Fitting a minibinder to a Streptomyces ACB domain

How should a binder cover a surface where hydrophobic side chains lie among charges of both signs? Burying the former is usually favorable, but taking water away from the latter is costly unless they find a partner. Our target, an ACB domain-containing protein from Streptomyces, poses this problem on a mostly helical site. All structures and changes in binding here come from a computational model, not from measurement.

Target sequence: MSVGLDNPEFAQAAENIKRLTDTPDTDTRLKLYAYFQQAIIGDASTHAPAGTLDFAAKAKWHAWNEVRGMDQSEATLKYIELAKAVLQR

Starting minibinder, 93 residues: DDDDDDEGRRRAIRDVERMIRALRNGDKDVDRLKRLIQSIARSSQGMPPRARRIVFLAILVVDDLDDDDDDDDDDNKRTLMKLLSRLRRLLRQ

Structure prediction before any mutation:
Amino acid sequence: MSVGLDNPEFAQAAENIKRLTDTPDTDTRLKLYAYFQQAIIGDASTHAPAGTLDFAAKAKWHAWNEVRGMDQSEATLKYIELAKAVLQR
Amino acid sequence: DDDDDDEGRRRAIRDVERMIRALRNGDKDVDRLKRLIQSIARSSQGMPPRARRIVFLAILVVDDLDDDDDDDDDDNKRTLMKLLSRLRRLLRQ
């Protein structure tokens, strides 16, 4: 089945999230980031970012790594579901 | 077979290739990537819908570079490279 960049609903969901003026909380943003990257690239790299004090980058990698092994088609659907929930807040 | 459509597509391919080259050269500033993606976006009106979707996604990734620290840039650059490679392939068909 199609990966995220081949799914028009995924692209629309990403645009809708970008247009938000009221950003969602940090946990939700990390989940959106994780599903987004998993849908496009697949699994995170096997090693966390090399920076010693970049906690934001490490948090993003860890969120992405939490969905390691998730199929790219499933990550696409999870992104869309979460984006829709955010837009209904 | 319109010549204007081919010129627009060839221009877009060149812009995509410039962006790929900038990413491969490393330590490029975000402002340059933003200018290149804006050039691609201006050419996107004549692209098929699948290619336009990829341009939208690439814009979002470039915007995320502006909001994040340098360490995030490696992951986002990998994502951007994947999107640009797919876009280049679509435009060359």

The binder's third helix lies against target Leu5, Phe10, Ala11 and Phe36, and its fourth against target Leu5, Ile40, Ile41 and Trp64. Salt bridges reach target Asp6, Lys18 and Lys60. Each mutant is made from, and compared with, the best design so far, which we call the reference.

Leu83Trp is predicted to bind far worse than the starting design and is discarded. In the fourth helix, the leucine rests against target Leu5 and Ile40. The mutant cannot be placed reliably on the target, possibly because the indole ring is too bulky for this space.

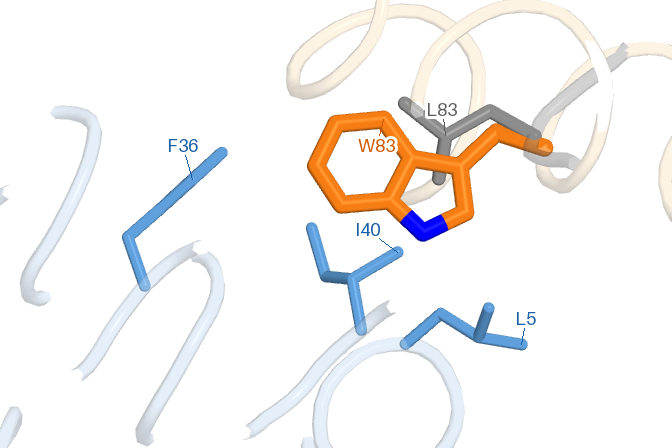
Leu83Trp is laid onto the earlier pose, with the old side chain gray, the new one orange, and target Leu5, Phe36 and Ile40 blue. These views use one predicted model apiece and draw its polar contacts as dashes; the text goes by what most predictions agree on, which may be fewer bonds.

Arg53Gly is predicted to boost binding and becomes the reference. This third-helix arginine lies against target Pro8 and Ala11, whereas glycine only grazes Ala11. Binder Leu57 shifts from target Leu5 to Ala11, while binder Arg50 and Lys82 gain contact with target Asp6 and Leu5, respectively. Removing a long side chain may let its neighbors settle better.

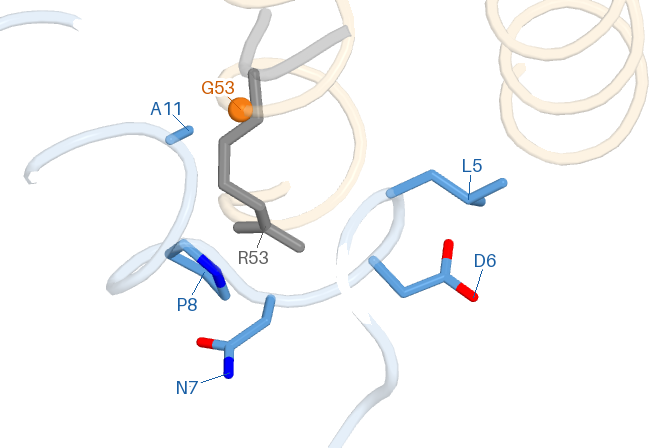
Arg53Gly is shown with target Asp6, Pro8 and Ala11.

With Leu57Gln, predicted affinity is much lower, so leucine stays. It reaches from the third helix to target Phe10, Ala11 and Phe36, and no dependable complex emerges with glutamine. An amide would probably lack hydrogen-bond partners among these nonpolar groups.

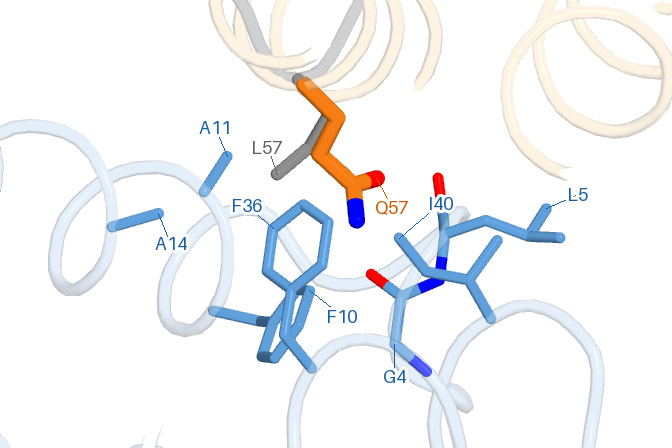
Leu57Gln is overlaid on the earlier pose beside target Phe10, Ala11 and Phe36.

Leu60Asn leaves predicted affinity about the same and is not kept. The third-helix leucine contacts target Ala14 and Lys18, while asparagine only brushes these and Phe36. The leucine's packing here seems dispensable.

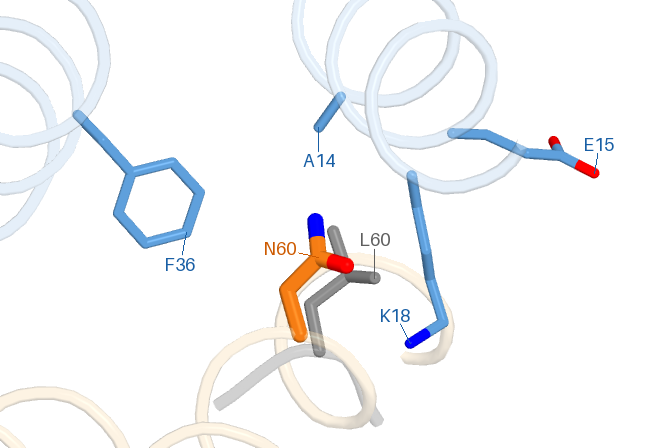
Leu60Asn appears with target Ala14, Lys18 and Phe36.

Leu57Ser is expected to reduce affinity sharply and is dropped. The model finds no convincing bound arrangement. Small and polar, serine presumably cannot fill the leucine's place against target Phe10, Ala11 and Phe36.

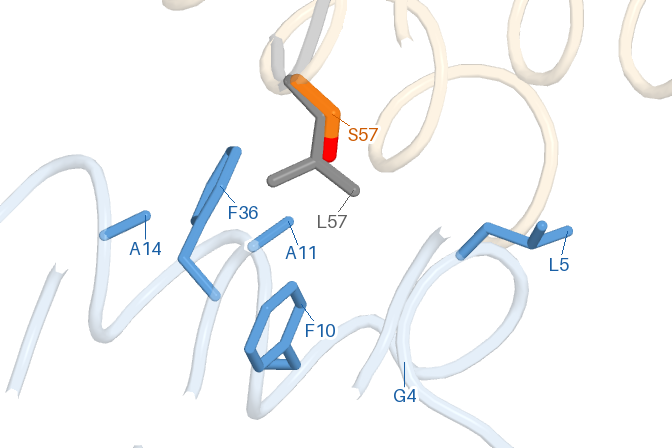
Leu57Ser is set on the earlier pose near target Phe10, Ala11 and Phe36.

Leu83Ile is predicted to bind better and is carried forward. In the current reference the leucine contacts only target Ile40. Isoleucine also reaches target Leu5, although binder Ile54 and Lys82 lose their hold on it. Since the two side chains are isomers, the gain probably reflects shape.

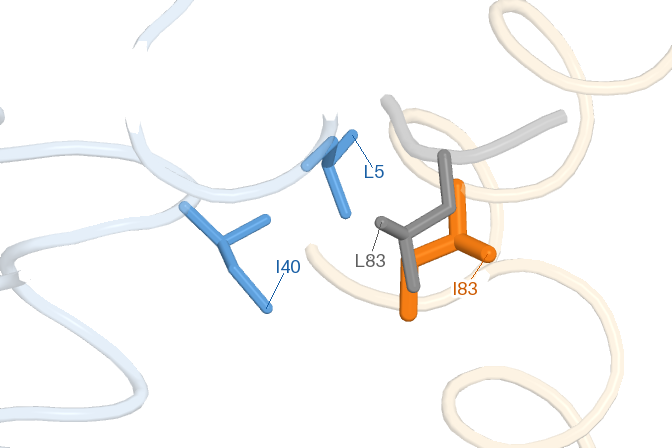
Leu83Ile is shown with target Leu5 and Ile40.

Arg50Lys + Asp72Leu makes little difference to predicted binding, and the reference stands. Lysine gives up the arginine's salt bridge to target Asp6, and the fourth-helix leucine loses the aspartate's contact with target Ala57. Neither interaction looks essential, though the swaps are only tested together.

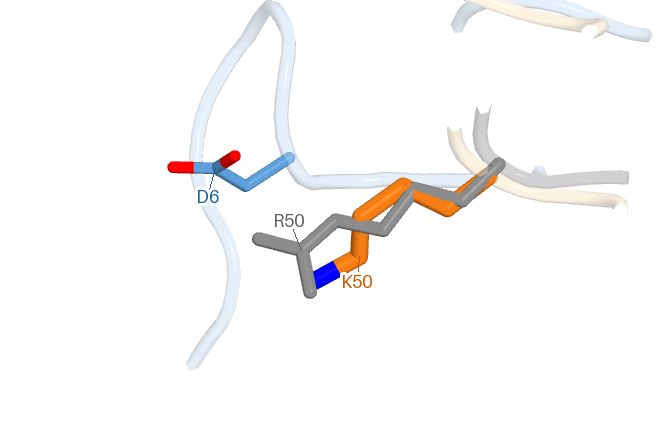
Arg50Lys appears beside target Asp6.

Leu57Arg is predicted to diminish binding greatly and is rejected. Its placement on the target is uncertain, but a long, charged side chain would likely be costly to bury against target Phe10, Ala11 and Phe36, where the leucine sits.

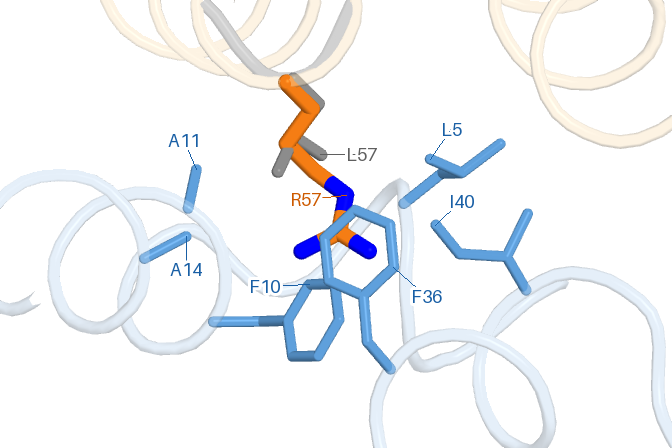
Leu57Arg is laid onto the earlier pose among target Phe10, Ala11 and Phe36.

Asp71Gln is predicted to bind about equally well and is not adopted. This loop aspartate lies close to target Asp54, another negative charge, while glutamine contacts target Pro49 instead. Relieving the repulsion may matter little because water already screens it.

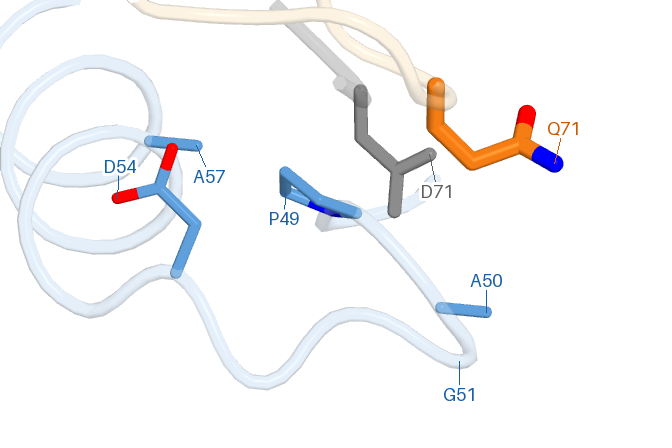
Asp71Gln is shown with target Pro49 and Asp54.

For Leu57Val + Asp69His, predicted affinity is far lower, and neither swap is kept. Valine retains target Phe36 and gains Leu5 but loses Phe10 and Ala11. In the loop, histidine contacts target Asp54 in place of a like charge, and elsewhere binder Arg50 loses its salt bridge to target Asp6. The earlier swaps of Leu57 make the shorter valine the likelier cause, but this pair cannot establish that.

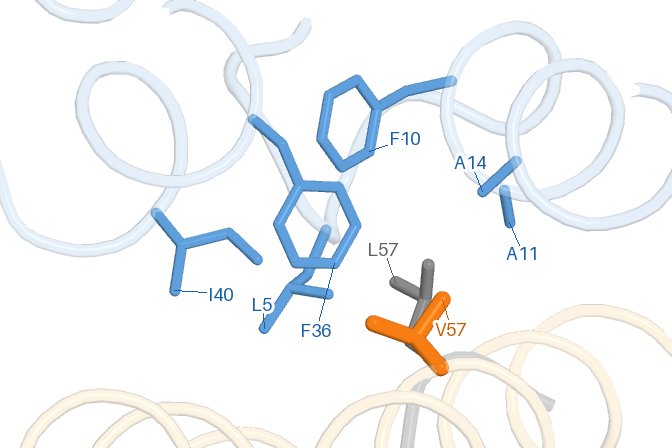
Leu57Val appears with target Leu5, Phe10, Ala11 and Phe36.

Lys82Arg is expected to leave affinity essentially unchanged, so lysine remains. Both side chains reach from the fourth helix to target Ile40 and Ile41, and arginine adds a hydrogen bond to the Ile40 backbone. That bond may simply replace one to water.

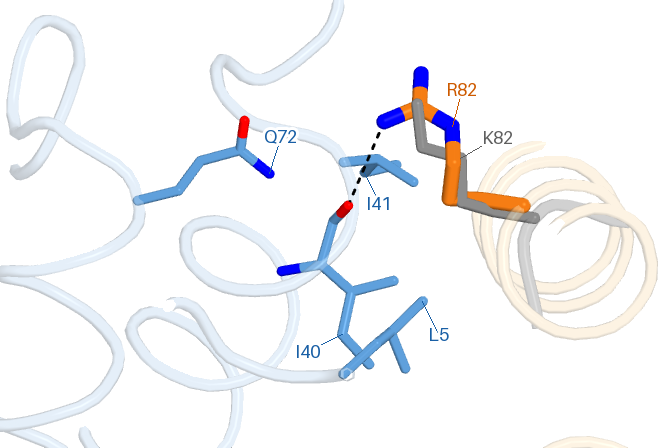
Lys82Arg is drawn with target Ile40 and Ile41.

Asp75Tyr is predicted to bind worse and is set aside. The fourth-helix aspartate contacts target Trp64. Tyrosine keeps that contact, reaches target Pro49 and Trp61, and hydrogen-bonds to target Ser45. Meanwhile binder Leu57 gains target Leu5, and binder Lys82 loses target Ile41. These contacts do not readily explain the decline, though the large ring may be awkward to accommodate.

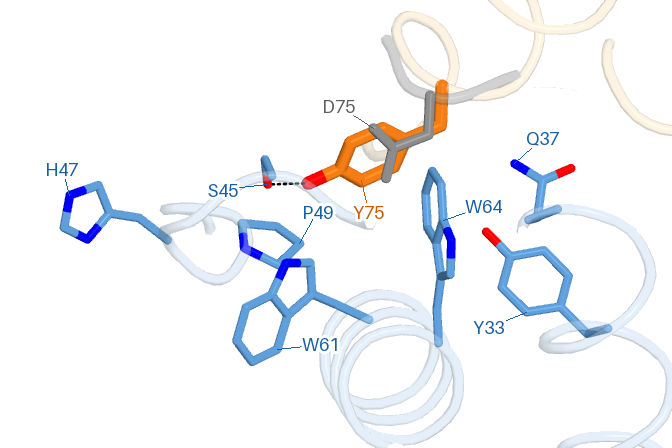
Asp75Tyr is shown with target Ser45, Pro49, Trp61 and Trp64.

Leu60Val + Asp75Val is expected to enhance affinity and becomes the reference. Binder Val60 trades the leucine's contacts with target Ala14 and Lys18 for a light touch on Lys18 and Phe36. Binder Val75 meets target Trp64 as the aspartate does, and a compact nonpolar group plausibly suits that ring better, but neither swap can take the credit alone. Binder Leu57 and Lys82 change contacts just as they do with Asp75Tyr, so those shifts are unlikely to explain the gain.

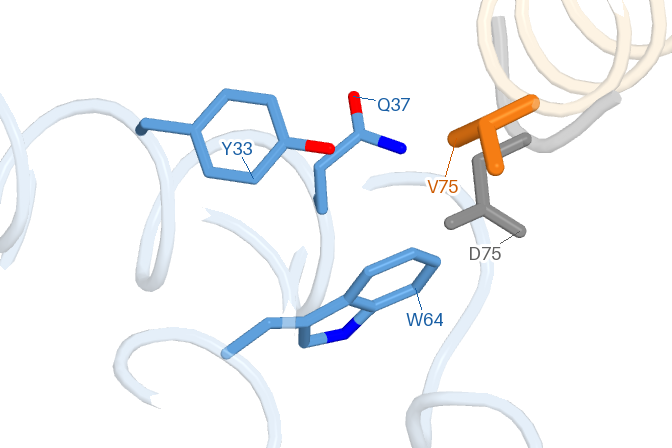
Asp75Val appears with target Tyr33, Gln37 and Trp64.

Ile54Val + Lys82Arg has about the same predicted affinity and is not retained. The third-helix isoleucine skims target Leu5 and Asp6, and valine skims only Leu5. Arginine again bonds to the backbone of target Ile40 without evident benefit.

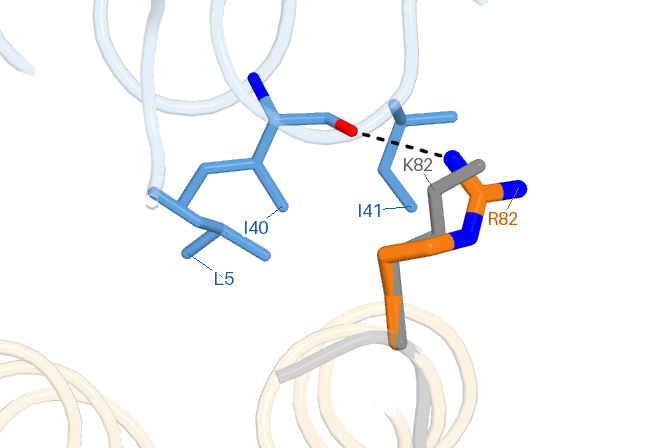
Lys82Arg is shown beside target Leu5, Ile40 and Ile41.

Ile54Thr is predicted to diminish binding, so isoleucine stays. Threonine keeps only a faint contact with target Leu5, and binder Leu57 loses its own contact with that residue. Valine has nearly the same shape and is tolerated in the preceding pair, which suggests that the hydroxyl is unwelcome here.

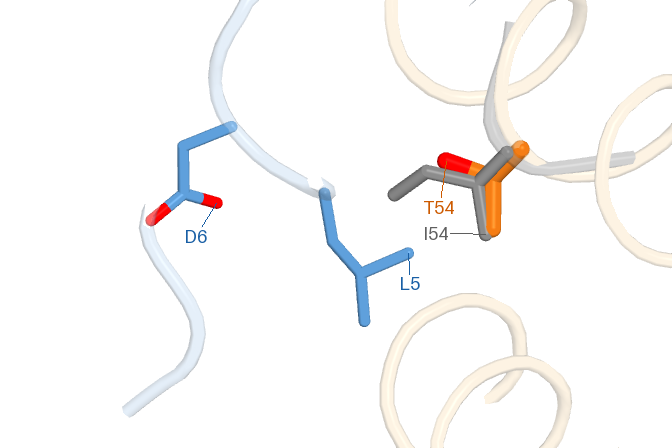
Ile54Thr is drawn with target Leu5 and Asp6.

With Pro49Leu + Ile59Arg, predicted affinity is higher, and both third-helix swaps enter the reference. Binder Pro49 has no lasting contact with the target, whereas leucine rests on target Pro8. Neither isoleucine nor arginine at position 59 makes a steady contact. The new hydrophobic contact is a plausible cause, but an indirect contribution from the arginine cannot be excluded.

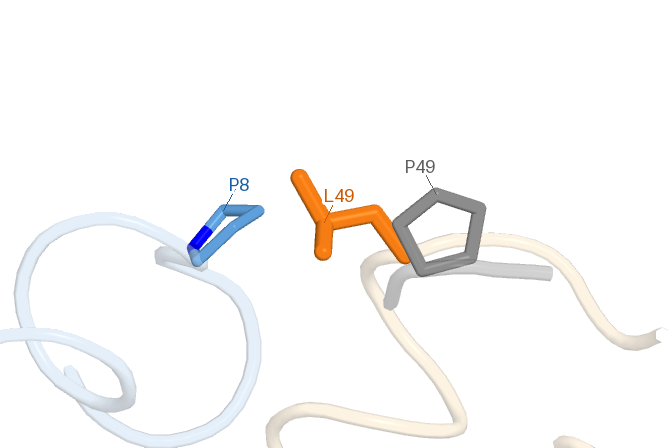
Pro49Leu appears beside target Pro8.

Phe56Thr is predicted to bind better and is kept. The third-helix phenylalanine lies against target Glu15, while threonine contacts both Glu15 and Ala11. The salt bridge to target Lys18 also passes from binder Asp63 to Asp64. A small, partly polar side chain may suit this boundary between a methyl group and a carboxylate better than an aromatic ring does.

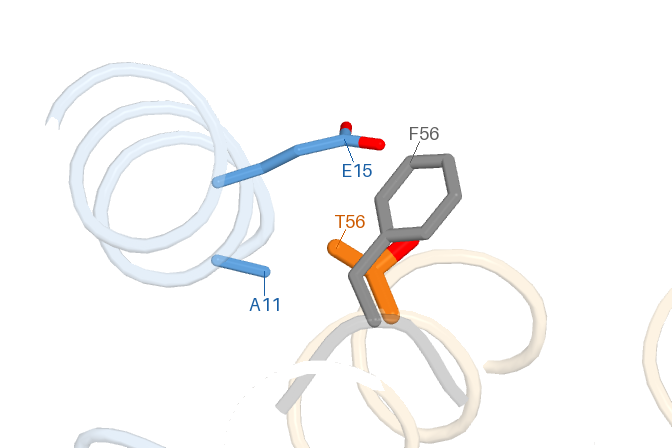
Phe56Thr is shown with target Ala11 and Glu15.

This mutant is the best design overall, carrying Pro49Leu + Arg53Gly + Phe56Thr + Ile59Arg + Leu60Val + Asp75Val + Leu83Ile. It is predicted to bind far better than the starting design, and its interface is modelled with confidence.

Final sequence: DDDDDDEGRRRAIRDVERMIRALRNGDKDVDRLKRLIQSIARSSQGMPLRARGIVTLARVVVDDLDDDDDDDDDVNKRTLMKILSRLRRLLRQ

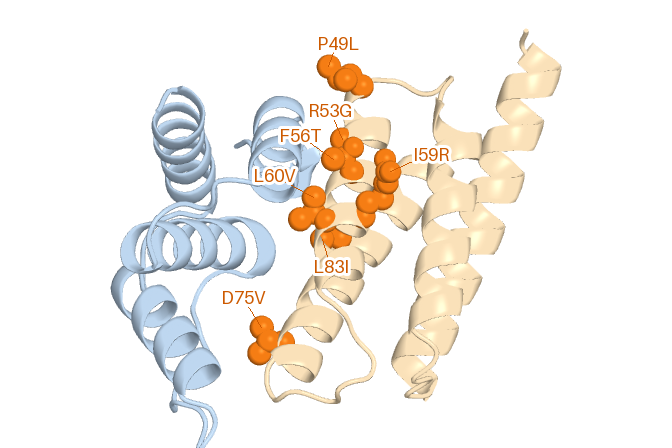
The whole final complex shows the target in pale blue and the binder in pale orange, with side chains that differ from the start as orange spheres.

What does this target want from a binder? The predictions favor a closely fitted aliphatic core: binder Leu57 against target Leu5, Phe10, Ala11 and Phe36, and binder Ile83 against target Leu5 and Ile40. Near target Ala11 they favor small residues, Gly53 and Thr56, and beside target Leu5 a nonpolar one at position 54. They also favor binder Leu49 on target Pro8 and binder Val75 on target Trp64, though these succeed only as tested, alongside Arg59 and Val60, respectively.

Around that core, the final model pairs binder Asp64, Asp72 and Arg86 with target Lys18, Lys60 and Asp6, and hydrogen-bonds binder Thr79 to target Gln37. None of these binder positions is swapped alone, and the polar adjustments tried at 50, 71 and 82 bring no predicted gain. The predictions argue against polar or charged residues at binder position 57, and probably against shortening it, as well as against threonine at 54 and large aromatic rings at 75 and 83. On this surface they favor side chains of the right size and polarity over those that simply add contacts.